Interviewer: The target is a DUF4406 domain-containing protein from Eubacteriales, possibly just one domain of it: MTQTKGVVYLAGPISSNLDGYQREFSIARELVRGAGYTTVDSTFLPLGLKENDYMRISLAVLEAADTVVALKGWTHSQGAQIEWAYAQRTGKRRLTLAQFCEENNILNAPEDTEVGKREKAG

The starting minibinder is: MIPVYEEEMTEEEYDAQFDFFINNPFKFMDFVHEKAGKKVIPQFEEEDGKVILRIYKQEDFEQ

Predicted complex (target, then binder):
């Protein structure tokens, strides 16, 4: 039996960051899993789905989570905004990735985490 | 945080609006932008027994 601290849905830009979203989600996934959580997100879906179908599937995935962690740039992503509002209405916990990291004492970059230098994105 | 738009509603109106959101999330965002302009974040809030749609500036969440 696998025990984790809970299930976290990662919400972040995809269509507005087609060149970098895979790496941004991968980084967040490793940080959140490293803290002992299970992660889910919608990056497994192929590009090119109808947007309504994409969101319906994404909201179903989100429903499985206890917490939403919002990635950098989420405030400019309609999909992430929709997921954030759904999480609020359905009683899920909501954090930004920065808040998640602070709460879990994760920040241990070579010379920085979010200040100065940061992990390479691509 | 201070909303740029807020609308109190009956529980029935609030549930109907949320049902619309679930079935038409991007059309709901169009409605939000019509009411409050772009670069905003909508939230479904409950306060002291009231149900309220509040819309905030995106910048209020970017810290």
């Amino acid at each position: 039996m696998t025990q984790t601290k809970g299930v976290v849905y990662l919400a972040g830009p995809i269509s507005s960051n087609l060149d970098g979203y895979q790496r941004e989600f991968s980084i967040a996934r490793e940080l959140v899993r490293g803290a002992g959580y299970t992660t889910v997100d919608s990056t497994f879906l192929p590009l090119g789905l109808k947007e309504n179908d994409y969101m319906r599937i994404s909201l179903a995935v989100l429903e499985a989570a206890d917490t939403v962690v919002a990635l950098k740039g989420w405030t400019h992503s309609q999909g992430a905004q929709i997921e954030w509002a759904y999480a609020q209405r359905t009683g899920k916990r909501r954090l930004t990735l920065a808040q998640f990291c602070e709460e879990n004492n994760i920040l241990n970059a070579p010379e920085d985490t979010e200040v100065g230098k940061r992990e390479k994105a691509g | 945080m201070i909303p740029v738009y807020e609308e109190e509603m009956t529980e029935e109106e609030y549930d109907a609006q949320f049902d619309f959101f679930i079935n038409n999330p991007f059309k709901f965002m169009d409605f939000v932008h019509e009411k409050a302009g772009k670069k905003v974040i909508p939230q479904f809030e409950e306060e002291d027994g009231k149900v309220i749609l509040r819309i905030y500036k995106q910048e209020d969440f970017e810290q």

Designer: All structures and binding outcomes here are computed, not measured.

Interviewer: The first trial changes the binder's Phe18 to Leu and Pro25 to Lys. Phe18 rests against the target's Tyr86 and Arg89, and Pro25 against its Met55 and Ile82. Should I expect binding to change?

Designer: It is predicted to stay about the same, so the starting design remains the baseline. Leu18 keeps only the target's Arg89. Lys25 lies along its Gln78 and Ile82 and forms a salt bridge with its Glu51, which may offset the lost hydrophobic contact.

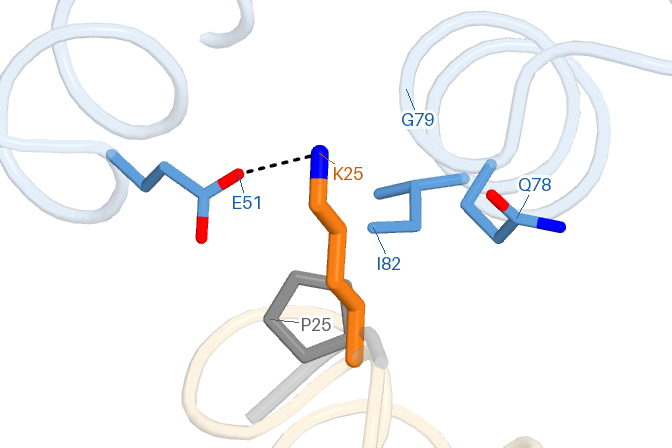
Binder Pro25 to Lys near target Glu51, Gln78 and Ile82, with the old side chain gray, the new one orange and target residues blue. The close-ups each come from a single predicted structure, whose polar contacts are dashed; the text counts only contacts that most of the models share.

Interviewer: The binder's Met29 touches the target's Gln81 and Ile82, and its Phe61 meets the target's Trp74. What would you anticipate from Met29 to Phe with Phe61 to Gln?

Designer: A large predicted decline, with no reliable bound structure. A rigid ring may not fit where methionine bends, or glutamine may be a poor partner for tryptophan.

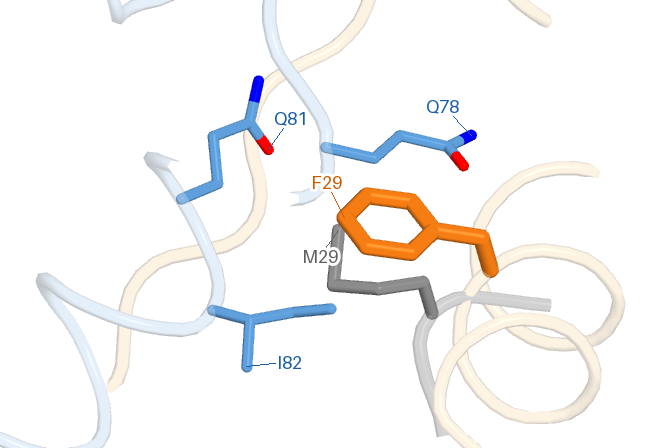
Binder Met29 to Phe, with target Gln78, Gln81 and Ile82.

Interviewer: The binder's Asp15 forms a salt bridge with the target's Arg89, while its Asn23 grazes the target's Asn52. After Asp15 to Trp and Asn23 to Thr, does it attach better?

Designer: No, it is predicted to attach less well, and its placement is uncertain. Losing the charge pair is a plausible cause, though threonine could contribute.

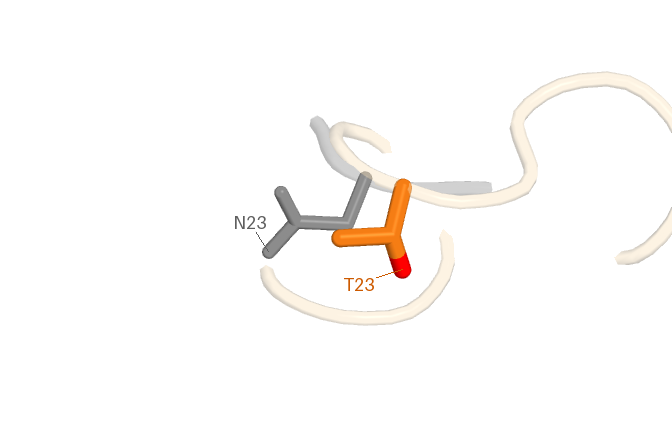
Binder Asn23 to Thr, with no target residue close enough to draw.

Interviewer: The binder's Phe26 nestles among the target's Glu51, Met55, Gln78 and Ile82. Its Gln43 hydrogen-bonds to the target's Trp84 and Arg94 and touches Gln88 there. Tell me if Phe26 to Arg with Gln43 to Met compromises binding.

Designer: Yes, predicted binding suffers, and no convincing complex emerges. Arginine brings charge to a partly hydrophobic patch, and methionine cannot replace those hydrogen bonds. Either might be responsible.

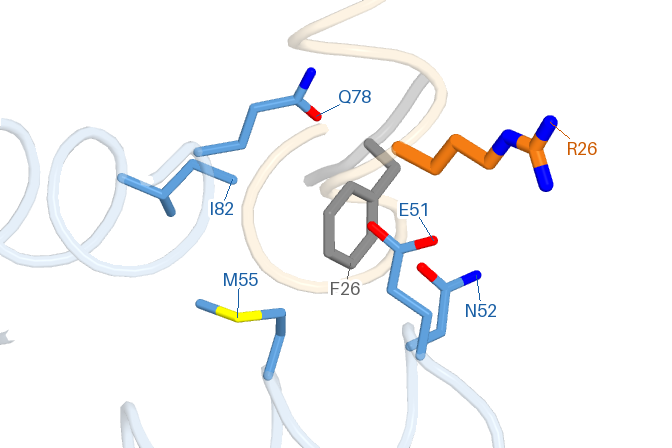
Binder Phe26 to Arg, with target Glu51, Asn52, Met55, Gln78 and Ile82.

Interviewer: The binder's Val40 only brushes the target's Gln81. Does Val40 to Gly, with that same Gln43 to Asn, improve complementarity?

Designer: No, modelled binding worsens greatly, without a dependable pose. Glycine may loosen the binder's second strand, and asparagine may fall short of the target's Trp84 and Arg94.

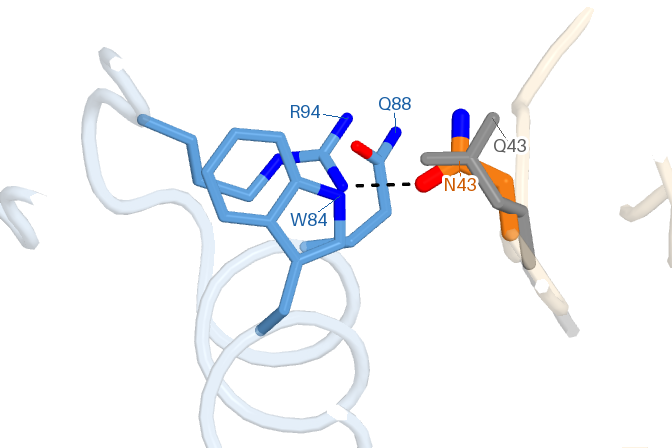
Binder Gln43 to Asn, with target Trp84, Gln88 and Arg94.

Interviewer: Next, the binder takes Pro25 to Phe, Val40 to Ser and Glu46 to Trp. Pro25 sits against the target's Met55 and Ile82, while the others skim its Gln81 and Arg89, respectively. Is binding left intact?

Designer: It is predicted to be much worse, with the pose unresolved. Phenylalanine could crowd proline's spot, or serine could weaken the strand, but the effects cannot be separated.

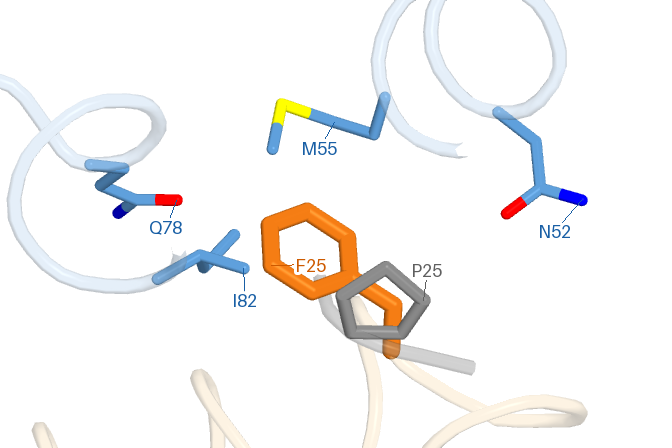
Binder Pro25 to Phe, with target Asn52, Met55, Gln78 and Ile82.

Interviewer: What would you anticipate from the binder's Val40 to Leu alone, given valine's marginal contact with the target's Gln81?

Designer: A steep predicted decline, with no trustworthy pose. Target contacts don't explain it. Valine's branching near the backbone suits strands, so it may support the binder's own fold in a way that leucine, glycine and serine do not.

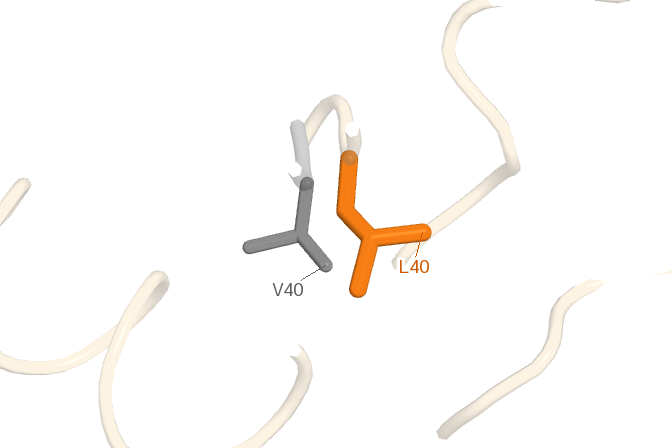
Binder Val40 to Leu, with no target residue within drawing range.

Interviewer: The binder's Phe18 contacts the target's Tyr86 and Arg89, and its Gln58 hydrogen-bonds to the target's Thr75 backbone and His76. Do Phe18 to Tyr and Gln58 to Leu make it attach better?

Designer: No, predicted binding is weaker and the arrangement unclear. Leucine's side chain cannot make those hydrogen bonds, and tyrosine's hydroxyl may be awkward to accommodate.

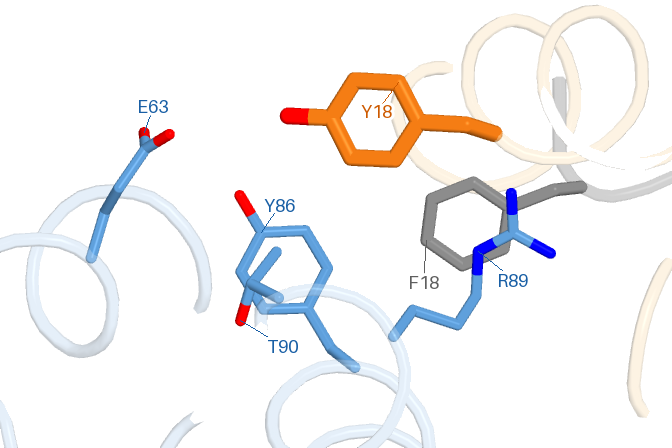
Binder Phe18 to Tyr, with target Glu63, Tyr86, Arg89 and Thr90.

Interviewer: The binder's Phe21 lies against the target's Ile82, Ala85 and Tyr86, while its Glu7 and Lys39 make no lasting contact. Tell me if Glu7 to Ile, Phe21 to Leu and Lys39 to Asn compromise binding.

Designer: No, predicted binding holds about level, and the baseline stays. Leu21 keeps only the target's Tyr86, and the other two remain off the interface. The binder's Phe18 gains the target's Thr90, perhaps compensating.

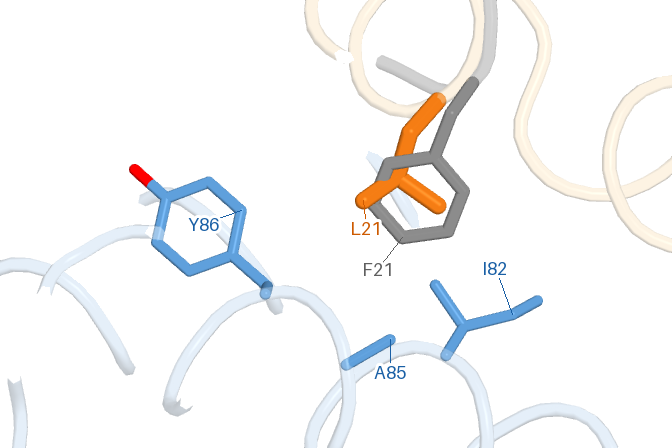
Binder Phe21 to Leu, with target Ile82, Ala85 and Tyr86.

Interviewer: Does the binder's Phe21 to Ile, on that same patch, improve the fit when joined by Asp15 to Arg, at the salt bridge to the target's Arg89?

Designer: No, computed binding worsens, and no pose is credible. The two arginines may repel each other, and isoleucine may sit less comfortably in the binder's first helix.

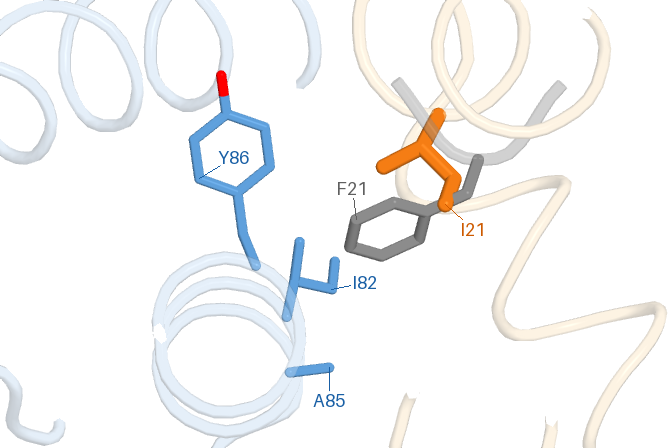
Binder Phe21 to Ile, with target Ile82, Ala85 and Tyr86.

Interviewer: The binder's Phe44 touches the target's Ala85 and Arg89, and its backbone hydrogen-bonds to the target's Gln88. Should Phe44 to Tyr change binding, together with Phe21 to Met on the hydrophobic patch and Gln58 to Lys beside the target's Thr75 and His76?

Designer: Yes, the prediction is far worse, with no settled complex. Lysine cannot accept hydrogen bonds as glutamine does, but either of the other substitutions could also disturb packing.

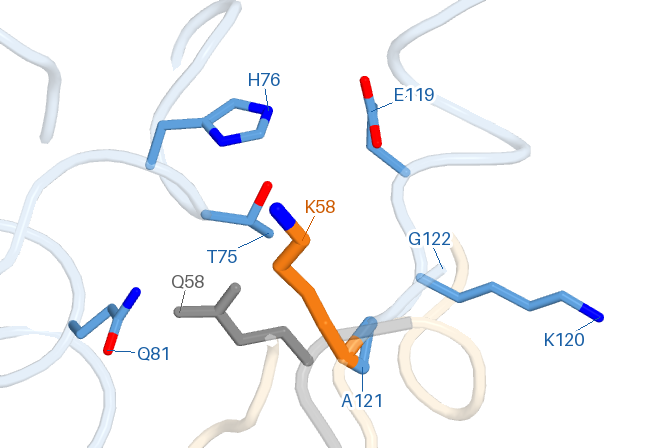
Binder Gln58 to Lys, with target Thr75, His76 and Gln81 among the residues drawn.

Interviewer: What do you anticipate from the binder's Phe18 to Ala and Phe26 to Gln? The first ring meets the target's Tyr86 and Arg89, the second the patch around its Met55 and Ile82.

Designer: A predicted decline, with the binding position in doubt. Removing both rings probably sacrifices too much hydrophobic surface.

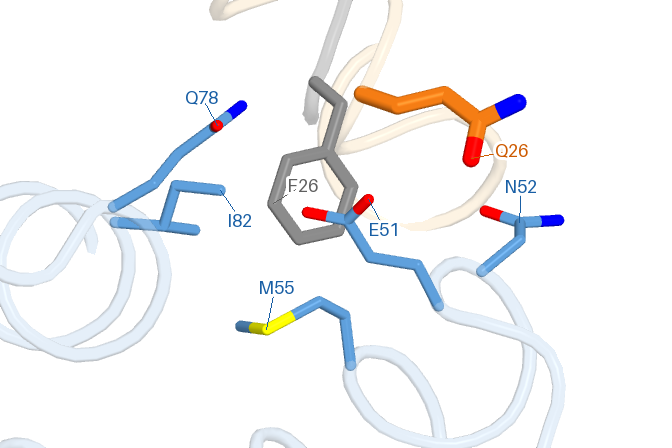
Binder Phe26 to Gln, with target Glu51, Asn52, Met55, Gln78 and Ile82.

Interviewer: The binder's Glu62 hydrogen-bonds to the target's Thr75 and His76, and its Glu45 hardly reaches the target's Gln88. Does it attach better with Glu45 to Arg, Glu62 to Asn and, beside the target's Tyr86, Phe21 to Ile?

Designer: No, far less well in the prediction, which finds no reliable placement. Shorter, neutral asparagine may lose the hydrogen bonds, though isoleucine or the charge reversal could matter too.

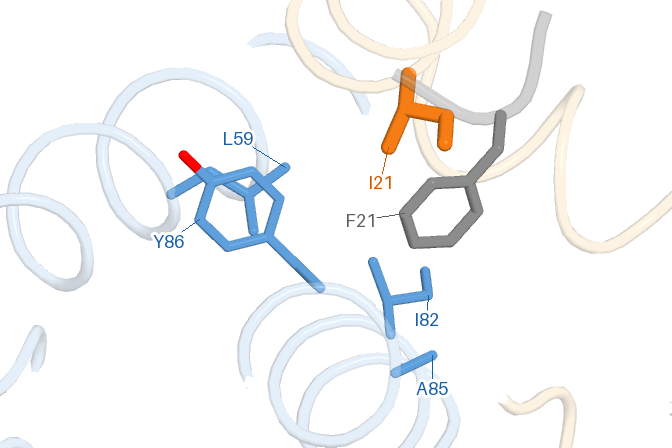
Binder Phe21 to Ile, with target Leu59, Ile82, Ala85 and Tyr86.

Interviewer: Now the binder's Phe21 to Leu, facing the target's Ile82, Ala85 and Tyr86, comes with Val51 to Tyr, a strand position with no consistent target contact. Tell me if that compromises binding.

Designer: It doesn't; predicted binding strengthens greatly, and this becomes the baseline. Leu21 touches the target's Ile82 and Tyr86, while Tyr51 stays off the interface. The binder's Phe18 gains the target's Thr90, and its Gln43 loses the bond to the target's Trp84. These contacts don't explain the gain. Leu21 appeared earlier without overall benefit, so Tyr51 may help through the binder's fold, but neither is tested alone.

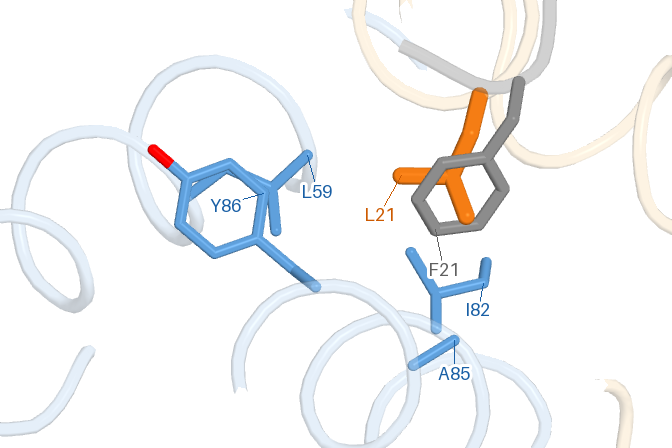
Binder Phe21 to Leu, with target Leu59, Ile82, Ala85 and Tyr86.

Interviewer: The binder's Gln43 now touches the target's Gln88 and hydrogen-bonds to its Arg94. Does Gln43 to Glu improve complementarity?

Designer: Yes, predicted binding improves, and Glu43 joins the baseline. It forms a salt bridge with the target's Arg94 and restores the hydrogen bond to its Trp84. Keeping glutamine's reach while adding negative charge likely suits both partners, something neither methionine nor asparagine offers.

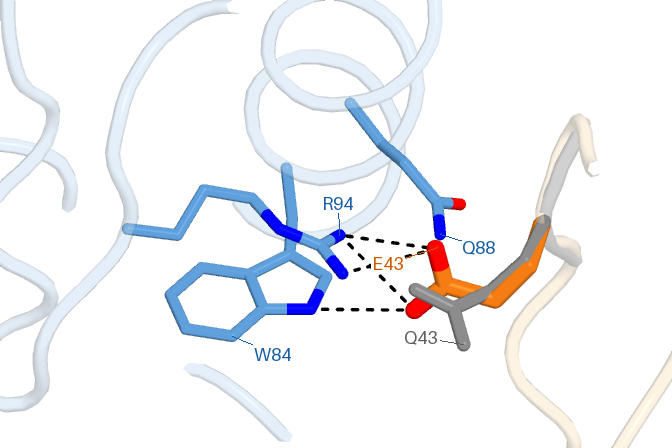
Binder Gln43 to Glu, with target Trp84, Gln88 and Arg94.

Interviewer: The binder's Asp19 has no regular target contact. Should I expect Asp19 to Glu to change binding?

Designer: Predicted binding is essentially unchanged, so the baseline stands. Glutamate keeps the charge and also stays clear of the target.

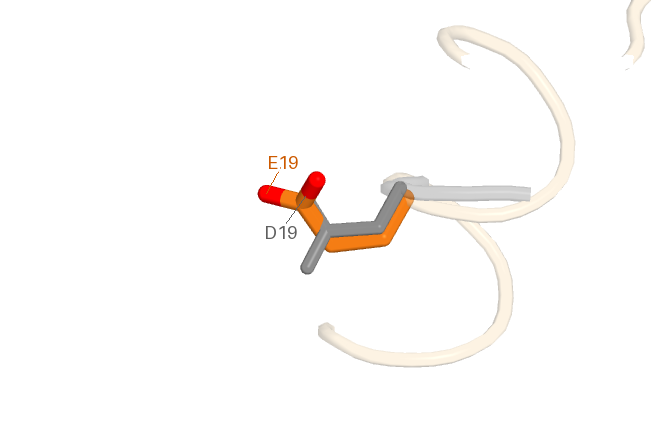
Binder Asp19 to Glu, with no target residue near enough to show.

Interviewer: The binder's Ile41 sits against the target's Trp74, Thr75 and Gln81, and its Glu62 bonds to the target's Thr75 and His76. What would you anticipate from Ile41 to Val with Glu62 to Gln?

Designer: A large predicted decline. Val41 keeps the same partners, but Gln62 loses its hold on the target. Smaller contacts shift elsewhere too. As with asparagine at position 62, the missing charge may matter, although valine's smaller size could contribute.

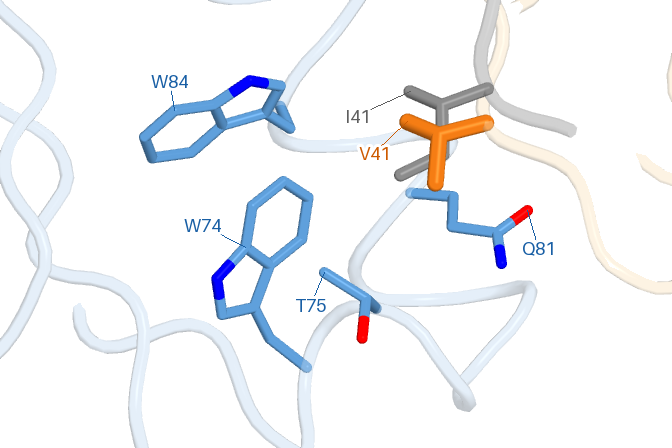
Binder Ile41 to Val, with target Trp74, Thr75, Gln81 and Trp84.

Interviewer: The binder's Tyr14 leans on the target's Arg89. Does Tyr14 to Trp make it attach better?

Designer: No, the prediction is about as before, and the baseline is kept. Trp14 meets the same arginine, suggesting either ring serves. A new hydrogen bond from the binder's Gln58 to the target's Gln81 brings no evident benefit.

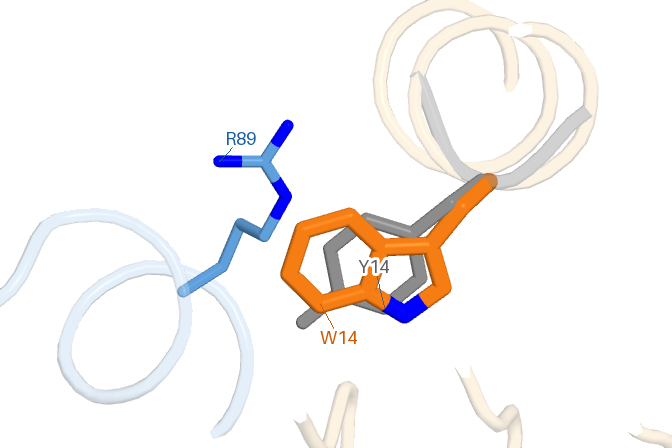
Binder Tyr14 to Trp, with target Arg89.

Interviewer: The binder's Gln58 touches and hydrogen-bonds to the target's Thr75 and His76, while its Gln17 and Phe31 have no stable target partners. Tell me if Gln17 to Met, Phe31 to Tyr and Gln58 to Asn compromise binding.

Designer: They don't; they strengthen predicted binding, and all three carry forward. Asn58 preserves both hydrogen bonds, presumably because it retains the amide that leucine and lysine lack. Met17 and Tyr31 remain off the interface, while the binder's Glu43 gains a hydrogen bond to the target's Gln88. No single substitution can take the credit.

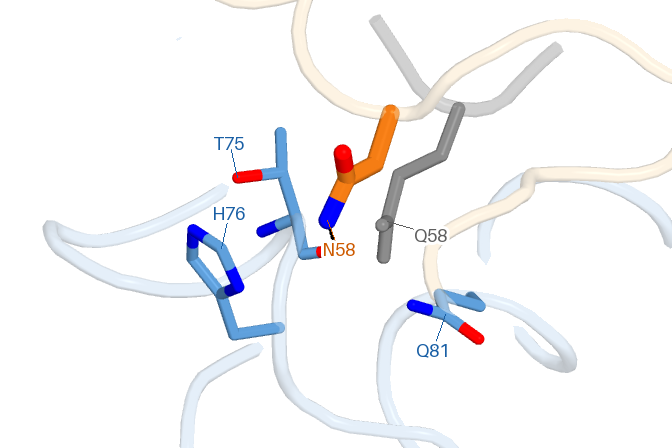
Binder Gln58 to Asn, with target Thr75, His76 and Gln81.

Interviewer: Which design is best overall?

Designer: That one, with a confidently modelled interface and far better predicted binding than the start. It carries Gln17 to Met, Phe21 to Leu, Phe31 to Tyr, Gln43 to Glu, Val51 to Tyr and Gln58 to Asn: MIPVYEEEMTEEEYDAMFDFLINNPFKFMDYVHEKAGKKVIPEFEEEDGKYILRIYKNEDFEQ

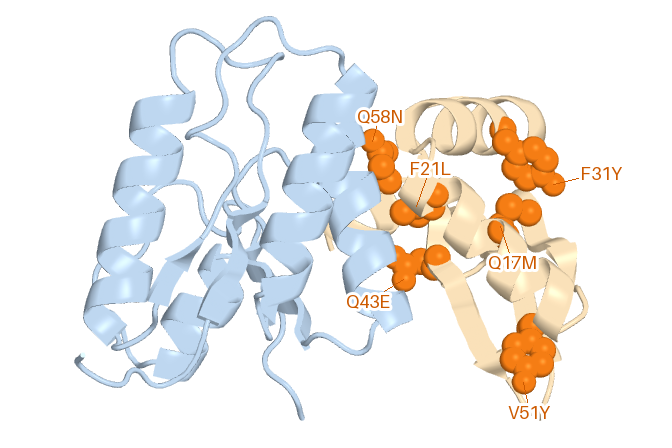
The final complex, with the target pale blue, the binder pale orange and side chains that differ from the start as orange spheres.

Interviewer: What does this target want from a binder?

Designer: The predictions favor hydrophobic cover over the target's Met55, Ile82 and Tyr86, from the binder's Phe18, Leu21, Ile22, Pro25, Phe26 and Met29. Its Ile41 and Phe61 cover the target's Trp74, while Phe44 and an aromatic ring at 14 flank the target's Arg89.

Around that, they favor acids at binder positions 15 and 43, paired with the target's Arg89 and Arg94, and an amide at 58 with glutamate at 62 for the target's Thr75 and His76.

They argue against stripping the binder's Phe26 ring, reversing Asp15's charge or neutralizing Glu62, though that evidence comes from combined substitutions. The clearest warning is against replacing the binder's Val40, which appears to matter despite hardly meeting the target.